Side-chain replacements in a minibinder against UPF0225 protein K8W24_07600

The target is UPF0225 protein K8W24_07600 from Actinomycetes, or possibly one domain of it.

Target sequence: MADSPVPLPDDARCPCGSGDVLGACCGPVLRRERRAPTAEALMRSRYTAFAVRDLEHLLRSWHPTTAPSREDLAASLAEEVRWLRLEIHSTTAGGPFDDAGTVEFTAISKGPGGRAVQHEISRFVREDGVWLYLDGRVD

Starting binder sequence: MRAAIALYRLRKAIRESLERGESVTVYMEGFRPSALERNLRQFLAYLSRRGVTVRSFSREIEGDYAVFRIELEYRGRVRRIRVYLDLSDQ

The predicted pose of the binder on its target:
């Protein structure tokens, strides 16, 4: 199946569902033009990276103690999964001056087994001024 | 989104079990038991449309694990899939 990323233009709606266009939301973060200022912004950018299959952003934003191998992540992104919706439910800490935070969200996708709904509480840490995804609990 | 990678690894293990005709044990963490069950049942339904018979499915709590026991029949051979979901972080 075709798994090459199809570039989204910056005037497309951001896949993360923020209501902004990509160029005003996740795009600059994926392109390393701006750091995610909060845990939520990182979470949105990681969702968008899954949706557009941006392997490098996912590896770059994953804490090294919990990151999957490049090979496993690439193989996972090659699966025929379409990401449909992200809903952010709440956050704890994770602000511009915090060093840790959580984001509770639901992600909806469609893949080989049909529609999947994944509810997760994710932990994020900021190290050397950079927010990183640490891990999460899937409910 | 750790779920995507963990579930990819689980699906891969099950596909390899089906290909080889061999039973497999998988260790997982980071899911509530009901969330993992929901995902497993969805994947098993997909496999059923591709010639796999799900002979049995059970979930039981055993110590610090939720243990899923699945029997699959494919191309005349039965495989046992065990998934140990570590609950100690919950």

All structures and binding effects described here are computed predictions, not measurements.

The first candidate carries Y46L in the binder's second helix, where Tyr46 rests against the target's loop residues Pro112 and Gly113. In summary, Y46L is predicted to be a neutral change. Leucine keeps the Gly113 contact but loses Pro112, which suggests that the ring's extra reach adds little. The starting design is retained.

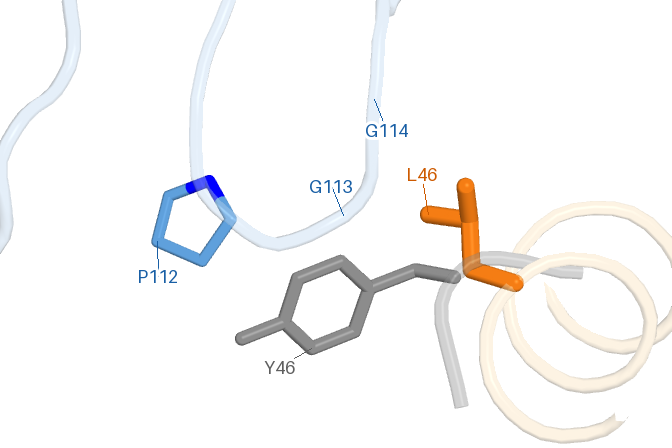
Y46L beside target Pro112 and Gly113, with the old side chain gray, the new one orange and target residues blue. Here and below, any dashes link polar atoms that lie close in one sampled model; a bond that most other predictions lack is treated as absent in the text.

A35Q enlarges a second-helix alanine that lies against the target's terminal Val138 and Asp139. The replacement is worth a look, because it greatly impairs predicted binding. Glutamine adds a hydrogen bond to the backbone of target Val117, but binder Arg38 loses its bond to the Asp139 backbone. The longer side chain probably crowds a closely fitting region, and alanine stays.

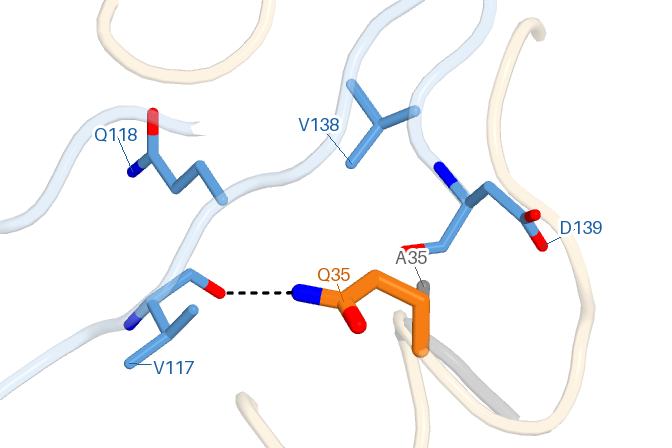
A35Q with target Val117, Val138 and Asp139.

G30M adds a side chain to a binder loop glycine whose backbone hydrogen-bonds to that of target Val138. The predicted consequence is weakened binding. That bond survives and methionine reaches target Gly136, but binder Arg2 shifts toward the target's Trp62 and loses its bonds to Glu120 and Gly136. Methionine may be competing with Arg2 for space, and it is not kept.

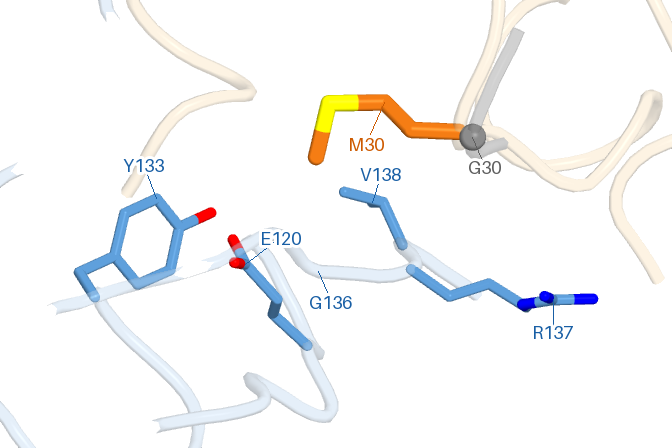
G30M near target Gly136, Arg137 and Val138.

R15P/Q42V/Q90K alters separate parts of the binder. Arg15, in the first helix, forms a salt bridge with target Glu79. Gln42, in the second, hydrogen-bonds to the target backbone at Gly113 and Arg115, while the terminal Gln90 touches target Arg137. The prediction amounts to a setback, and the candidate is dropped. Pro15 and Lys90 make no lasting contact, and Val42 only grazes the target. Lost polar interactions or a proline within a helix could be responsible, but their effects cannot be separated.

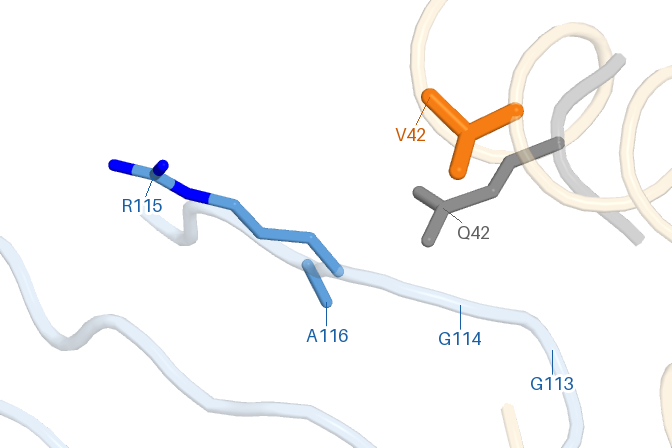
Q42V beside target residues Gly113 to Ala116.

I5S puts a small polar residue in the binder's first helix, where Ile5 nestles among target Trp62, Pro68 and Leu73. This candidate deserves attention because it impairs modelled binding. Serine only brushes the target's Pro68 and Ser76, and binder Arg9 loses its salt bridge to target Asp72. The hydrophobic patch appears to need a larger nonpolar partner, and isoleucine stays.

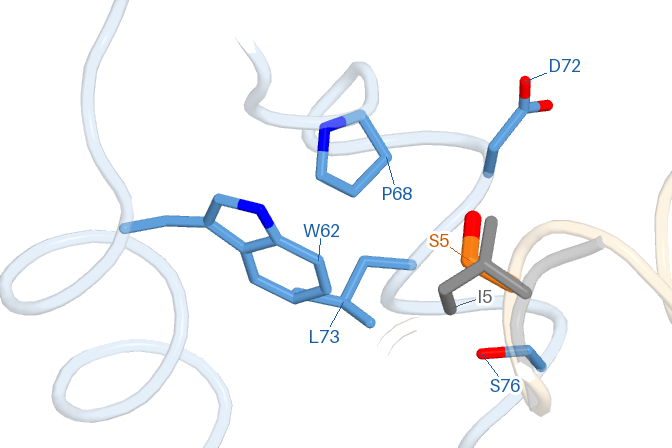
I5S with target Trp62, Pro68, Leu73 and Ser76.

R2L changes the start of the binder's first helix. Arg2 hydrogen-bonds through its backbone to target Glu120 and Tyr133, while its side chain touches target Gly136 and bonds to that residue's backbone. The consequence of R2L is stronger predicted binding. Leucine keeps the bonds to Glu120 and Tyr133 and lies against Gly136 and Val138, and the backbone of binder Ala3 now also bonds to Glu120. A compact nonpolar side chain seems to seat the helix end better. This becomes the best design so far.

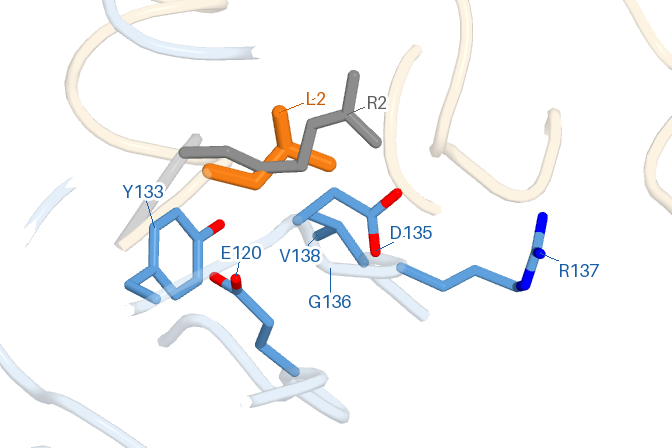
R2L among target Glu120, Tyr133, Gly136 and Val138.

I5L/R9K/I61V makes conservative replacements in that design. Binder Ile5 touches target Trp62 and Leu73, Arg9 pairs with target Asp72, and Ile61, in the binder's second strand, has no stable target contact. In sum, the computed change is neutral, and it is not adopted. Lysine keeps the salt bridge, Val61 stays out of contact, and Leu5 shifts to target Pro68 and Asp72. The replacements could each be harmless here, or their effects could cancel.

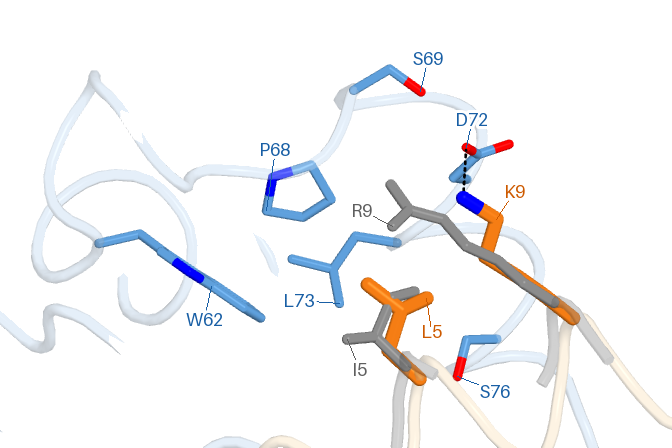
I5L and R9K with target Trp62, Pro68, Asp72 and Leu73.

M1F replaces the binder's first residue, which sits in a hydrophobic pocket formed by target Met43, Tyr47, Phe50, Trp83 and Phe105. The result is of interest because predicted binding hardly moves. Phenylalanine keeps these contacts and adds target Ala107, so the largely aromatic pocket apparently accepts either a flexible nonpolar chain or a ring. The best design so far keeps Met1.

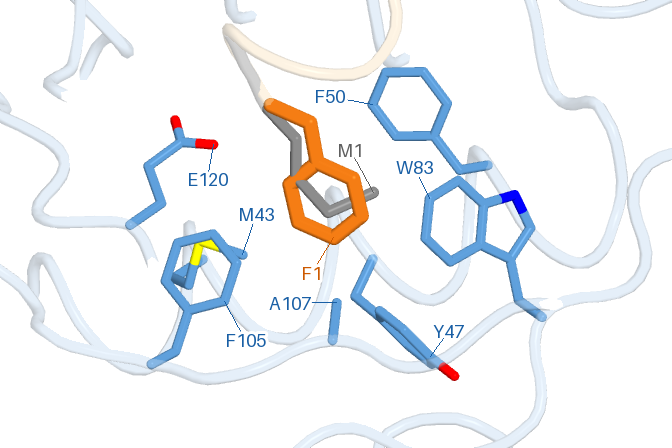
M1F among target Met43, Tyr47, Phe50, Trp83, Phe105 and Ala107.

L7V/R38A/Y46F involves both binder helices. Leu7 grazes target Gln118, Arg38 bonds to the backbone of target Asp139, and Tyr46 lies on target Pro112 and Gly113. The modelled consequence is much weaker binding, and the set is discarded. Phe46 retains the ring's contacts, but Val7 and Ala38 have no steady partners. Links from binder Arg11 to target Glu79 and from binder Asn39 to Gln118 also disappear. The Arg38 bond, lost with A35Q too, is a plausible cause, though it is not tested alone.

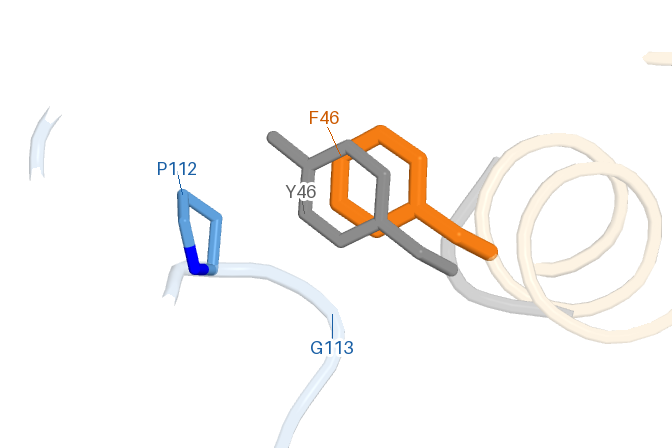
Y46F beside target Pro112 and Gly113.

Q42L removes the binder amide that hydrogen-bonds to the target backbone at Gly113 and Arg115. The summary for Q42L is a neutral change in predicted binding. Leucine cannot make those bonds, but it settles against target Gly113 and Ala116, and this packing may compensate. Gln42 is retained.

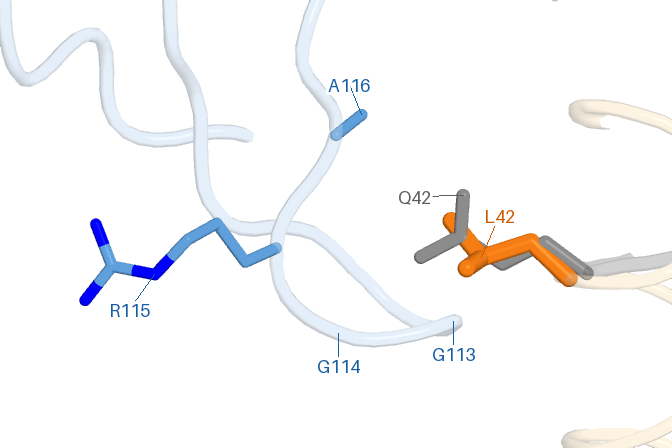
Q42L with target Gly113, Arg115 and Ala116.

M1F/A3Q/D89N alters both ends of the binder. Met1 fills the hydrophobic pocket, Ala3 touches target Gln118 and Val138 and bonds to Glu120, and the backbone of Asp89 bonds to target Arg137. The combination is instructive because it sharply impairs predicted binding, and it is set aside. Phe1 occupies the pocket, Gln3 bonds to the backbone of target Gly136 while losing Gln118 and Glu120, and Asn89 disengages. Since M1F alone is neutral, suspicion falls on crowding at position 3 or the lost contact and charge at position 89.

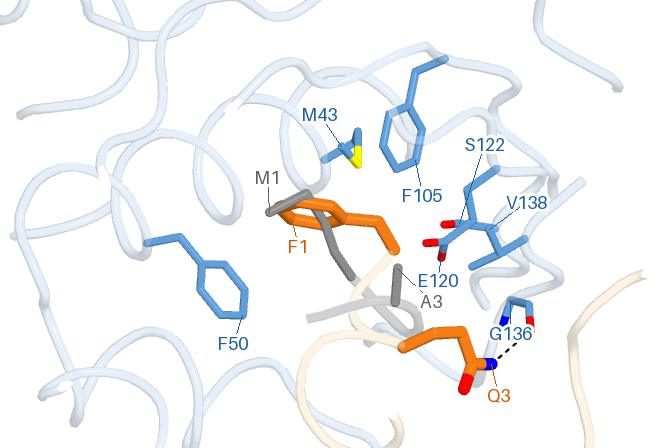
M1F and A3Q with target Phe50, Phe105, Glu120, Gly136 and Val138.

F31Y adds a hydroxyl to a binder loop phenylalanine that leans on target Val138. As a consequence, binding is predicted to weaken. Tyrosine still touches Val138, but binder Leu2 parts from target Gly136, and binder Ala3 from Gln118 and Val138. The hydroxyl may disturb the seating of the first helix, and Phe31 stays.

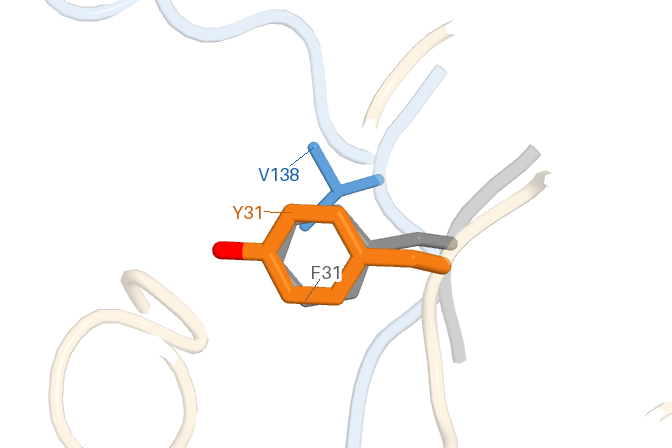
F31Y beside target Val138.

Q42Y places an aromatic ring where the binder's glutamine bonds to the backbone of target Gly113 and Arg115. In short, the prediction is a large setback. Tyrosine rests on Arg115 without those bonds, and the hydrogen bonds from binder Asn39 to target Gln118 and binder Ala3 to target Glu120 are lost. Because leucine is tolerated here, the ring's bulk is a likelier cause than the missing amide. Glutamine again stays.

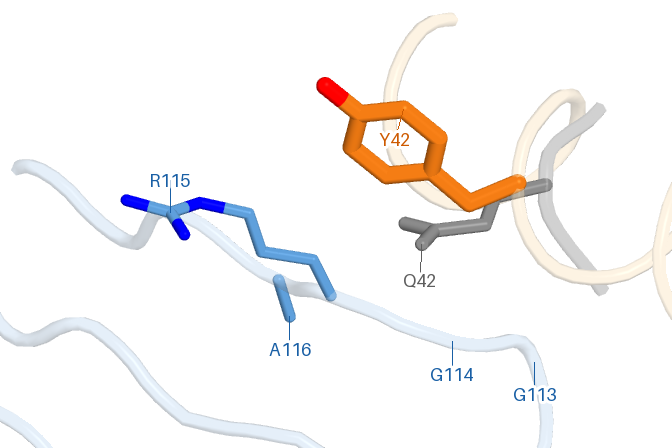
Q42Y beside target residues Gly113 to Ala116.

A4P introduces proline into the opening turn of the binder's first helix, where Ala4 touches target Phe50. A4P merits a look, because it improves predicted binding. Proline contacts both Phe50 and target Trp83, although binder Leu2 and Ala3 give up some contacts. Proline is often comfortable in a helix's first turn, where no backbone NH is needed for helical bonding, and its ring probably fits the aromatic surface better. With R2L and A4P, this is now the best design so far.

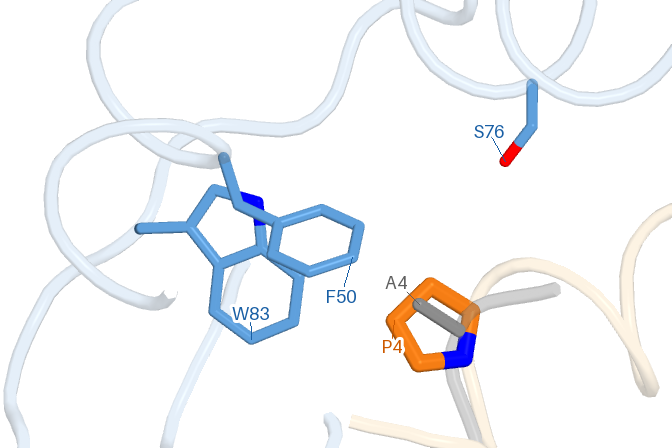
A4P with target Phe50, Ser76 and Trp83.

I5L is next made alone, at a point where binder Ile5 touches target Trp62, Pro68 and Asp72. Its computed consequence is weakened binding. Leucine keeps Pro68 and Asp72 but misses Trp62, suggesting that isoleucine's branching suits the patch better. The earlier combination containing I5L is neutral despite the same loss, so the cost may depend on neighboring residues. Ile5 is kept.

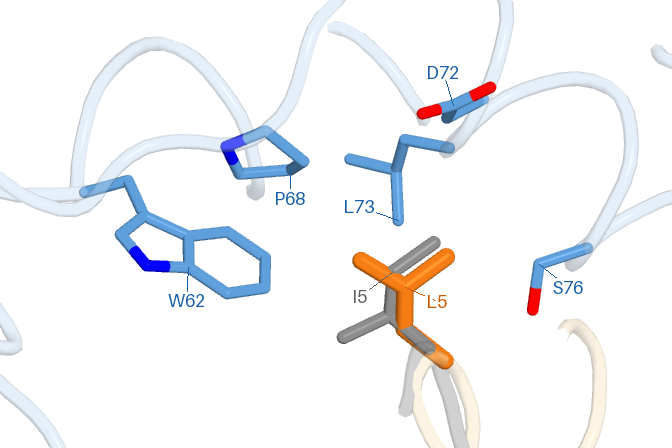
I5L with target Trp62, Pro68 and Asp72.

R9V removes the first-helix charge that pairs with target Asp72. Overall, R9V is predicted to be neutral. Valine scarcely reaches Asp72, but binder Lys12 takes over the salt bridge, which may explain why arginine is dispensable. The replacement is not carried forward.

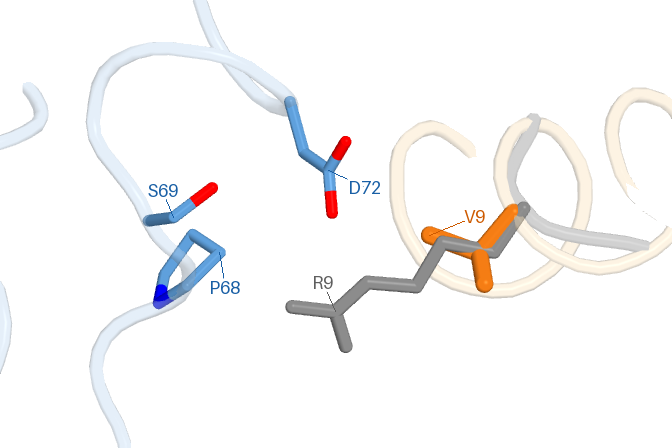
R9V near target Pro68, Ser69 and Asp72.

R9K exchanges the same arginine, the partner of target Asp72, for another positive residue. It is worth noting because it leaves modelled binding about where it was. Lysine lies against Asp72 and keeps the salt bridge, so either cation seems to serve. Elsewhere, binder Asp89 and Gln90 lose contact with target Arg137 at no evident net cost. The best design so far is unchanged.

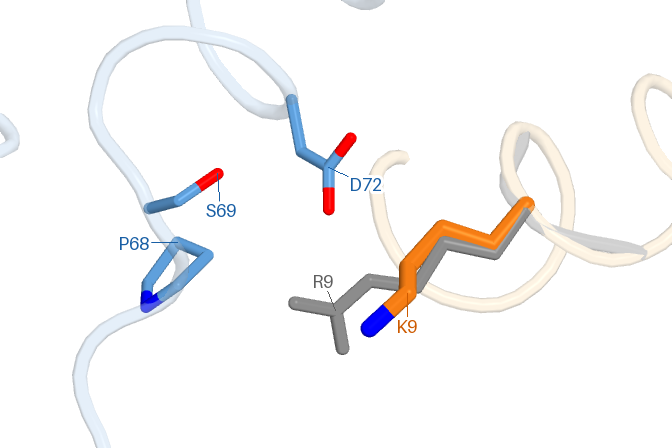
R9K near target Pro68, Ser69 and Asp72.

S23G trims a binder loop serine that has no persistent contact with the target. The expected consequence is preserved binding. Glycine makes no contact either, as befits a position away from the interface, and it is not adopted.

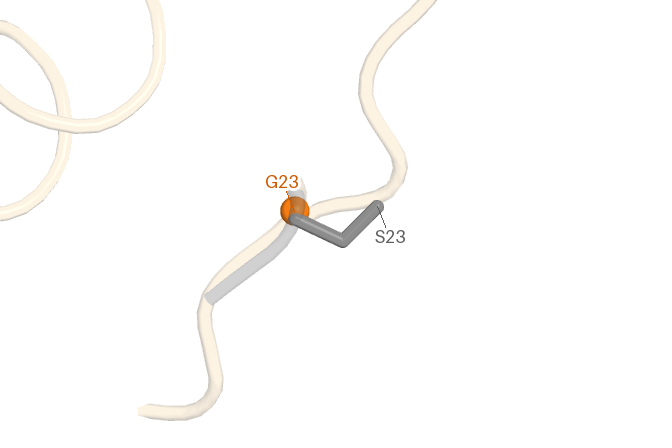
S23G, with no target residue close enough to be drawn.

M1F/R9K/G30N replaces the binder's pocket residue Met1, the Arg9 that pairs with target Asp72, and the Gly30 that bonds to the backbone of target Val138. In summary, the combination is a predicted improvement, and it is kept. Phe1 trades target Tyr47 for Ala107 and bonds through its backbone to target Tyr133. Lys9 keeps the salt bridge and Asn30 the backbone bond, while binder Leu2 and Ala3 regain target Gly136 and Val138, respectively. M1F and R9K are each neutral alone, but G30N is never isolated, so the gain could come from asparagine or from the replacements acting together.

This candidate is the best design overall, differing from the start by M1F/R2L/A4P/R9K/G30N. It is predicted to bind far better than the starting design, and its interface is modelled with confidence.

Final binder sequence: FLAPIALYKLRKAIRESLERGESVTVYMENFRPSALERNLRQFLAYLSRRGVTVRSFSREIEGDYAVFRIELEYRGRVRRIRVYLDLSDQ

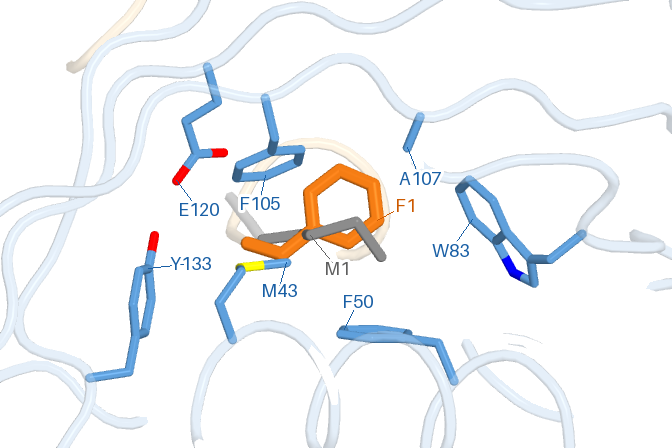
M1F among target Met43, Phe50, Trp83, Phe105, Ala107 and Tyr133.



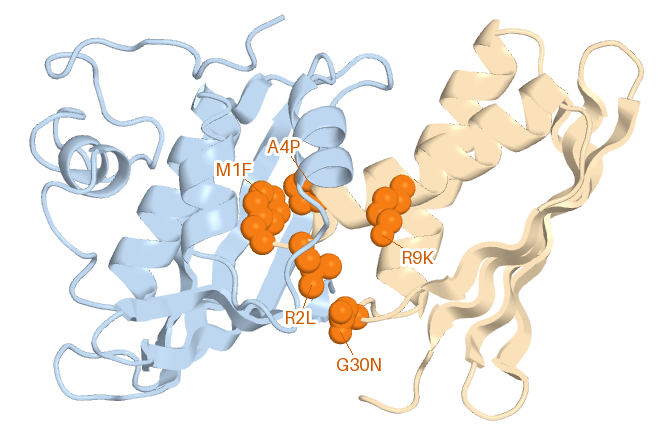
The whole final complex, with the target pale blue, the binder pale orange and side chains that differ from the start as orange spheres.

Against this target, the predictions favor a closely fitted, nonpolar binder N-terminus. Phenylalanine or methionine at position 1 fills the pocket around target Phe50, Trp83 and Phe105, and proline at position 4 adds packing on Phe50 and Trp83. Leucine is preferred to arginine at position 2, with its backbone bonded to target Glu120 and Tyr133. Isoleucine at position 5 reaches target Trp62 and fares better than serine or, as a single replacement, leucine.

Along the target's Val138 and Asp139, the favored design keeps backbone hydrogen bonds from binder positions 30 and 32, phenylalanine at 31, small alanines at 3 and 35, and Arg38. Position 42 accepts glutamine or leucine. Positive residues on the first helix face target Asp72 and Glu79, although position 9 itself is tolerant, as is position 46 on the second helix. The predictions argue against methionine at 30, tyrosine at 31 or 42, and glutamine at 35, all of which add bulk and cost other binder residues their contacts with the target.